The surface we are looking at is a mostly helical patch on a PIN domain-containing protein from Nocardia. It offers leucines, valines and an alanine, together with a stretch rich in proline and arginine that includes a histidine. Our binder, a miniprotein of 66 residues, covers it with two helices.

Here is the target: MIVLDTGALIGLEKGKPRCVGLLAEAVRRKTQIVVPATVLAQAWRNDPRQHPIRRLLKTDTVTTVVLDETAATAIGAVLAASGTADVVDAHVIVVARALRADRVVTADPDDLTALDPAVRLVVV

And here is the starting binder: MSEVERLRELNDRSYVEADEYLDRRLERAKREDSELAERIAEALIRLFIAFLYGWVAINALEEAEQ

A model of the two together, with the target as the first chain:
């Protein structure tokens, strides 16, 4: 199971080699892929160029995870503990912890490492 | 426009046209024939995988020509 951050979705949209290669293999191998709803809100603009994101989300092994009250309070705790304010990055961390994800796929590992030094990342 | 960029455009355009066609067929099949709808949904996933590996192949070609 892997969790995608916003940079991973944008990288797919733009055809970045590491993003495309990783996601092609993940879809082919039926790896469970999780997209936090806040990540999708940050990335999605209803642009025709985003057709790869649209099809990814319709893939049977891809799940979007909502921001519910349980997640919201956990996000608040992460932000308080880290002294930071990025709700979307904190939601990625909260989702990865809750689902015991193997990796978070990110274009910018420093932001996530600041929230959780123990998080396991794939950098794209 | 470079050869690699032309290949990327061809890969993208070919995929979008086929995806839109099959997606319209899927919507009709969902109403009329659930078995057909399942087959079309499976084809759409395989088409997406083929599109992504098309990008992988084109990216590898670009790297080899550097």
């Amino acid at each position: 199971m892997i969790v995608l951050d916003t940079g991973a979705l944008i990288g797919l949209e733009k055809g970045k080699p590491r993003c495309v290669g990783l996601l092609a293999e993940a879809v082919r191998r039926k790896t469970q892929i999780v997209v936090p709803a806040t990540v999708l809100a940050q990335a999605w603009r209803n642009d025709p160029r985003q057709h790869p994101i649209r099809r990814l989300l319709k893939t049977d092994t891809v799940t979007t995870v909502v921001l519910d009250e349980t997640a919201a309070t956990a996000i608040g705790a992460v932000l308080a503990a880290s002294g930071t304010a990025d709700v979307v990055d904190a939601h990625v961390i909260v989702v990865a912890r809750a689902l015991r994800a193997d990796r978070v796929v990110t274009a910018d590992p420093d932001d996530l490492t600041a929230l959780d030094p123990a998080v396991r990342l794939v950098v794209v | 426009m470079s050869e690699v960029e032309r290949l990327r455009e061809l890969n993208d355009r070919s995929y979008v046209e086929a995806d839109e066609y099959l997606d319209r067929r899927l919507e009709r099949a969902k109403r009329e024939d659930s078995e057909l709808a399942e087959r079309i949904a499976e084809a759409l996933i395989r088409l997406f995988i083929a599109f992504l590996y098309g990008w992988v192949a084109i990216n590898a070609l670009e790297e080899a020509e550097q």

Every structure and every effect on binding I describe is predicted by computation, not measured.

On the binder's first helix, Asp12, Tyr15 and Val16 gather around target His51, while Asp19 pairs with target Arg55, and Asp23 with target Arg55 and Lys58. On its second helix, Phe48, Leu52 and their neighbours cover the nonpolar patch. Each variant is made from, and compared with, the best design so far, which I call the parent.

We begin with D12E and L52F. By the model, this variant is far less likely to bind. In the parent, binder Asp12 hydrogen-bonds to target His51, and binder Leu52 rests on target Val20 and Ala24. Both replacements are larger and may crowd those sites, but the variant has no reliable placement on the target, so we cannot check.

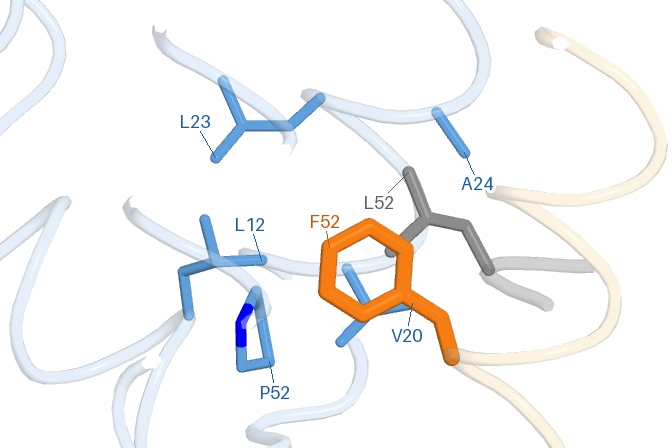
L52F beside target Val20, Leu23 and Ala24, with the old side chain gray, the new one orange and target residues blue. Only one of the repeated predictions is pictured each time, with dashes for its possible hydrogen bonds; the description keeps to bonds found in a majority of the models.

Next come F51G and W55Y, which make predicted binding much less likely. Glycine gives up the hold that binder Phe51 has on target His51 and Pro52. Tyrosine only grazes target Gly15 and Pro52, where tryptophan covers both and Val20 as well. Lost packing is a plausible cause, and glycine may also loosen the helix.

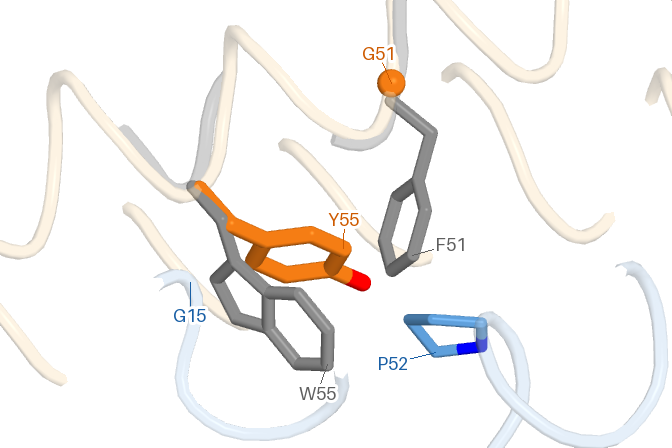
W55Y and F51G near target Gly15 and Pro52, with the old binder laid onto the new pose.

With D23N and F51H, the model again finds binding far less likely. Asparagine lacks the charge that binder Asp23 offers to target Arg55 and Lys58, and histidine puts a more polar ring where binder Phe51 meets target His51 and Pro52. No dependable complex emerges to tell us which matters.

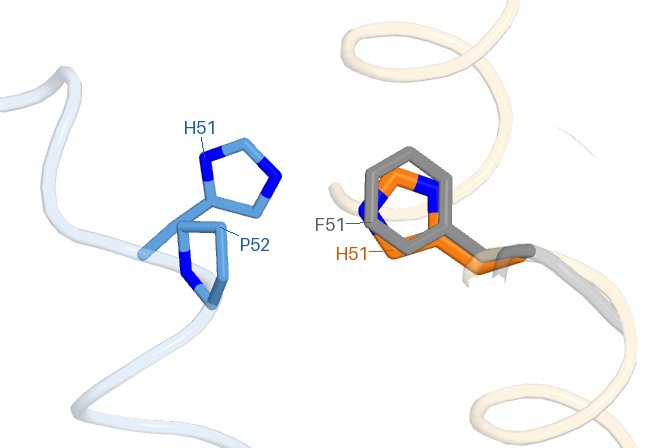
F51H beside target His51 and Pro52.

Now take D12E with F48R. This variant is much less likely to bind, by the model, and its position on the target is uncertain. Binder Phe48 sits among target Val27, Pro52, Arg55 and Leu56. Arginine would bring positive charge into a largely greasy site beside another arginine, although lengthening binder Asp12 could also disturb its hydrogen bond.

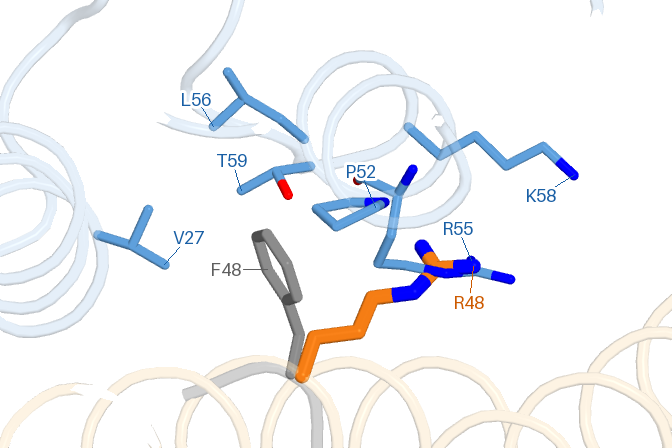
F48R laid onto the earlier design's pose, among target Val27, Pro52, Arg55 and Leu56.

Pairing F48R with D19T also leaves modelled binding far less likely, with no trustworthy arrangement of the chains. Threonine cannot replace the salt bridge from binder Asp19 to target Arg55. The repeated loss casts suspicion on arginine at binder position 48, but neither variant tests it alone.

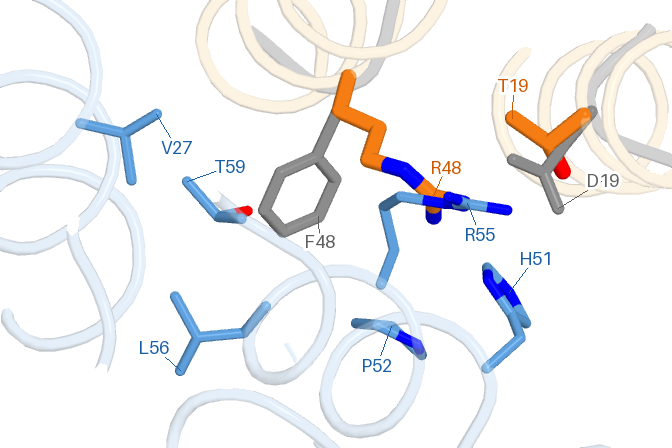
F48R and D19T laid onto the earlier design's pose, near target Val27, His51 and Arg55.

What about D12H with L44D? The model rates it far less likely to bind and cannot place it with confidence. In the parent, binder Asp12 bonds to target His51, and binder Leu44 lies against target Arg55. An aspartate near arginine sounds attractive, but it may sacrifice packing along the arginine's carbon chain, while histidine may disrupt the hydrogen bond.

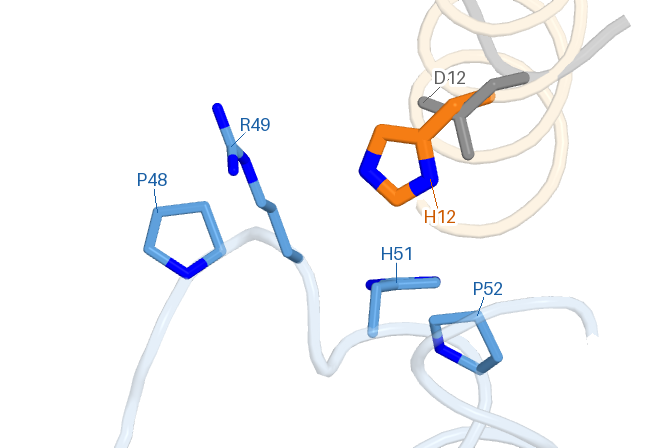
D12H near target Pro48, Arg49, His51 and Pro52.

The variant with D12L and F48W is more likely to bind, by the model. Binder Leu12 trades the hydrogen bond to target His51 for packing against target Pro48 and Arg49. Binder Trp48 keeps the phenylalanine's partners, reaches target Leu12, Leu23 and Ala24, and hydrogen-bonds to the backbone of target Pro52. The larger ring seems to fill the site better, though we cannot divide the credit. The binder also shifts, and its Asp19 takes over bonding to target His51. This becomes the parent.

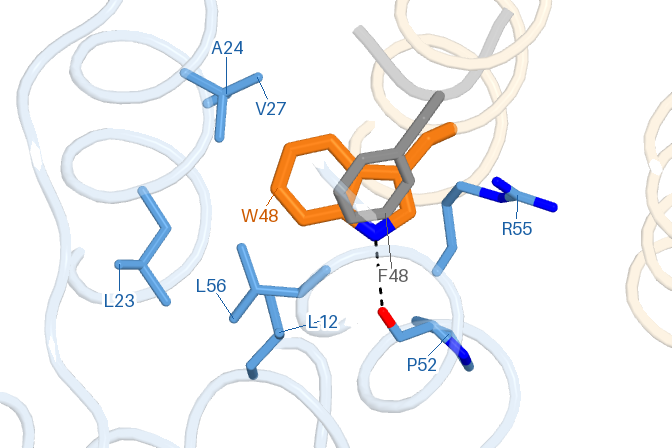
F48W among target Leu12, Leu23, Ala24, Val27 and Pro52.

Adding F51A and Y53F leaves the predicted chance of binding about the same. Alanine loses the contact with target Pro52, which binder Trp55 picks up, and phenylalanine touches target Val20 as tyrosine does. In this setting, the binder's Phe51 ring and Tyr53 hydroxyl look dispensable. We keep the parent.

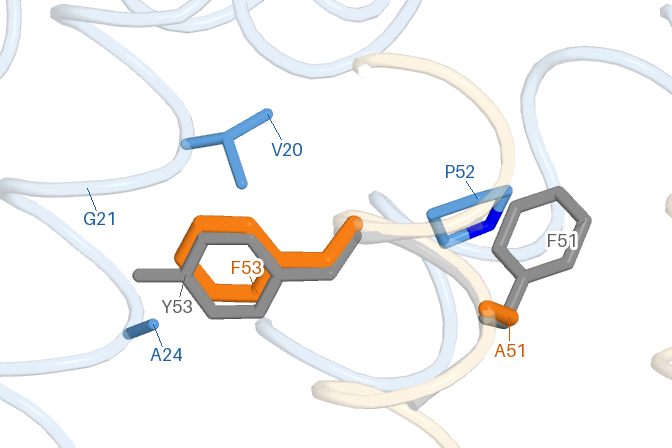
Y53F and F51A with target Val20, Gly21, Ala24 and Pro52.

Then we have V16I and A41K, and the model judges binding more likely. Isoleucine keeps valine's contact with target His51 and extends to target Pro48. Binder Ala41 has no steady partner, whereas lysine reaches a target loop and forms a salt bridge with its Asp60. Either addition could help, and both carry forward.

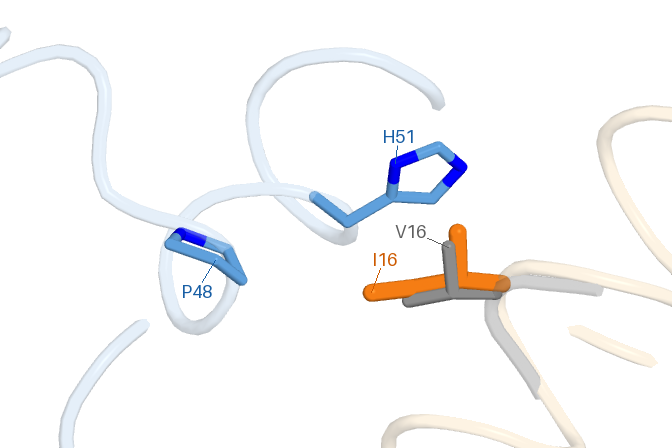
V16I beside target Pro48 and His51.

D19W with V56Y gives a variant far less likely to bind, according to the model. Tryptophan removes the carboxylate that engages target His51 and Arg55. Tyrosine adds bulk where binder Val56 fits against target Gly15, Pro17 and Val20. Lost polar bonds and crowding are both reasonable guesses, since no convincing complex is predicted.

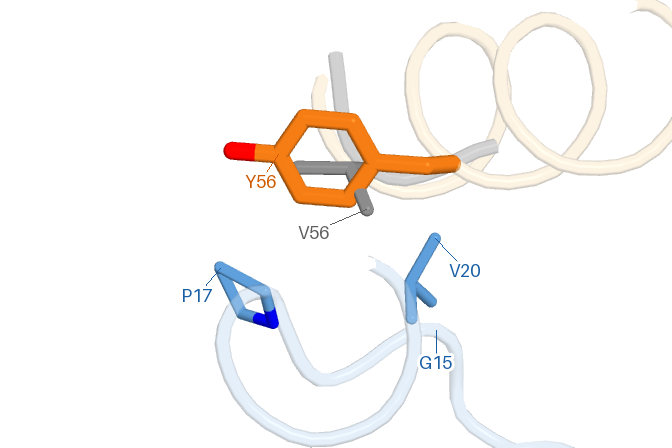
V56Y near target Gly15, Pro17 and Val20.

With W48E and I49L, computed binding becomes much less likely. Of everything binder Trp48 touches, glutamate keeps only target Arg55, and the backbone hydrogen bond is gone. Binder Leu49 adds target Leu23 and Val27 to isoleucine's contact with Ala24, but that apparently cannot make up for emptying the nonpolar site.

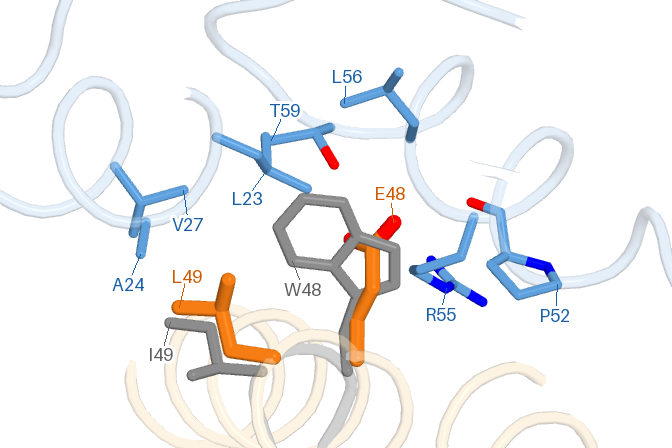
W48E and I49L among target Leu23, Ala24, Val27 and Arg55.

Now consider Y15F and W55S. By the model, the pair is more likely to bind. Binder Tyr15 touches only target His51, while phenylalanine also meets target Pro52 and Arg55, perhaps settling closer without the hydroxyl. Serine loses tryptophan's hydrogen bond to the backbone of target Glu13 and just brushes target Gly15, but binder Asn59 gains a bond to that glycine's backbone. So a large ring at binder position 55 appears unnecessary here. This is our new parent.

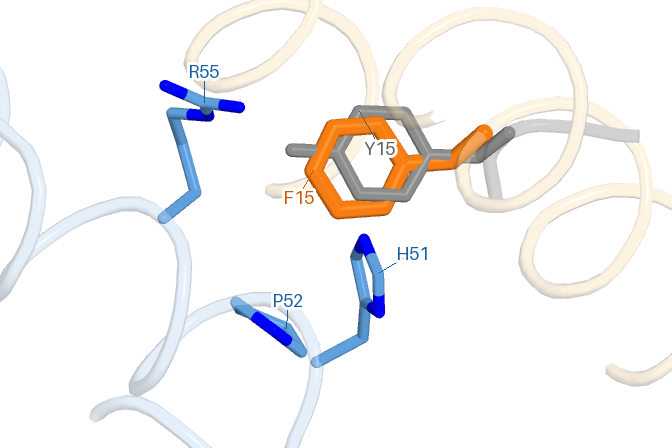
Y15F beside target His51, Pro52 and Arg55.

The substitutions I16W and D23W make binding far less likely in the model. Binder Trp16 touches target Pro48 and His51, which isoleucine already reaches. Binder Trp23 leans on target Lys58, but the salt bridges to it and to target Arg55 vanish. Binder Glu20, Lys41 and Leu44 lose packing too, suggesting that the changes unsettle the wider interface.

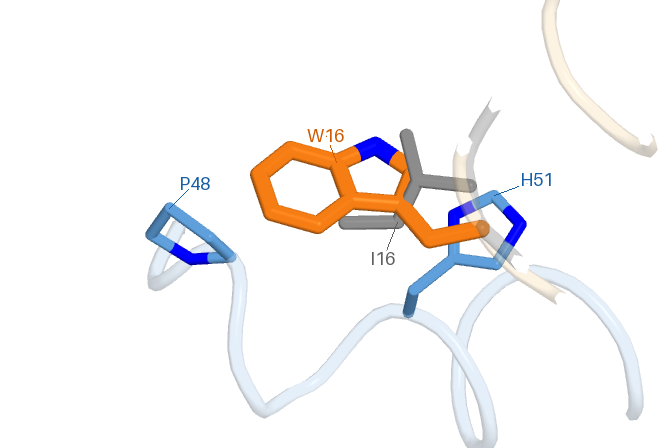
I16W beside target Pro48 and His51.

A variant carrying L12K and I16V is less likely to bind, by the model. Lysine fails to keep leucine's contacts with target Pro48 and Arg49, possibly repelled by the arginine. Valine still touches target His51 but falls short of Pro48.

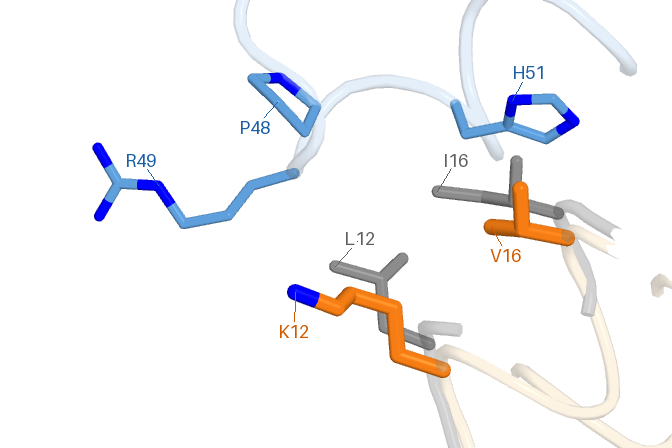
I16V and L12K near target Pro48, Arg49 and His51.

At the same positions, L12A and I16S also lower the predicted likelihood of binding. Alanine has no lasting contact, and serine retains only target His51. The same contacts disappear without any added charge, so lost nonpolar packing around target Pro48 is the simpler explanation for both variants.

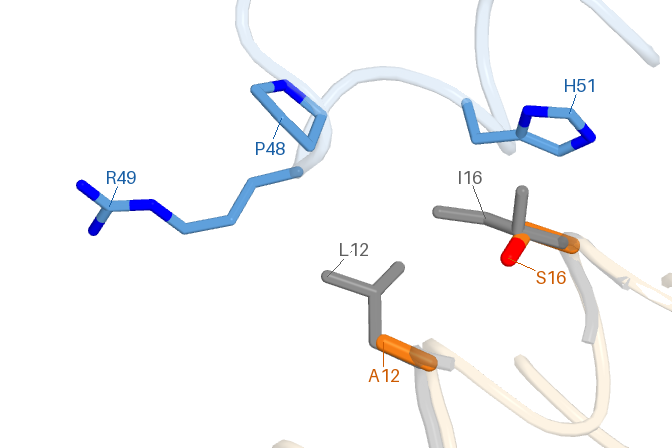
I16S and L12A near target Pro48, Arg49 and His51.

With E20R and D23L, the model finds the binder less likely to bind. Binder Glu20 lies against target His51, and binder Asp23 pairs with target Arg55 and Lys58, but neither replacement holds a steady contact. Binder Lys41 also loses its packing against target Asp60. Removing acids probably makes this helix a poorer match for the basic surface opposite.

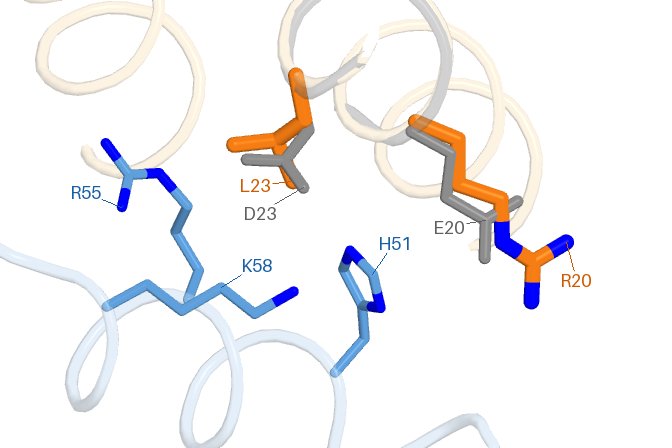
D23L and E20R near target His51, Arg55 and Lys58.

The best design overall therefore carries D12L, Y15F, V16I, A41K, F48W and W55S. By the model, it is far more likely to bind than the starting binder, and its interface is predicted with confidence.

Here is its sequence: MSEVERLRELNLRSFIEADEYLDRRLERAKREDSELAERIKEALIRLWIAFLYGSVAINALEEAEQ

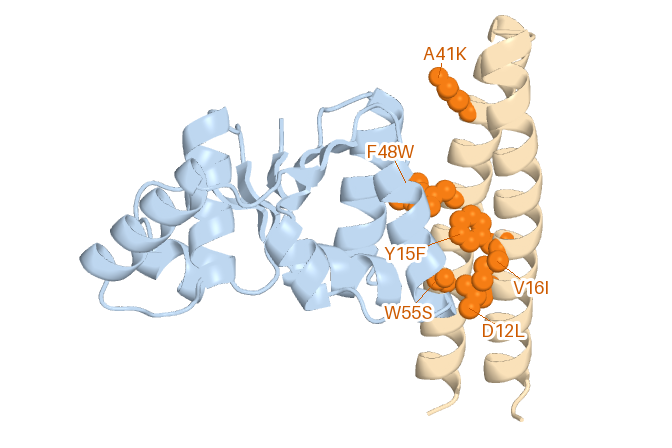
The whole final complex, with the target pale blue, the binder pale orange and side chains that differ from the start as orange spheres.

So what does this target want? Substitutions come in pairs here, so each individual preference is an inference. The predictions favor tryptophan at binder position 48, filling the nonpolar site around target Leu23, Val27 and Leu56 while bonding to the backbone of target Pro52. They favor leucine, phenylalanine and isoleucine at binder positions 12, 15 and 16, covering the stretch around target Pro48 and His51. They also favor matched charges, with binder Asp19 and Asp23 facing the basic patch of target Arg55 and Lys58, and binder Lys41 facing target Asp60.

Binder positions 51 and 55 can accept small residues, at least in designs carrying Trp48. What the predictions discourage is charge at binder position 48, loss of the acids at 19 and 23, and large aromatic rings at 16, 52 and 56, where aliphatic side chains already seem to fit.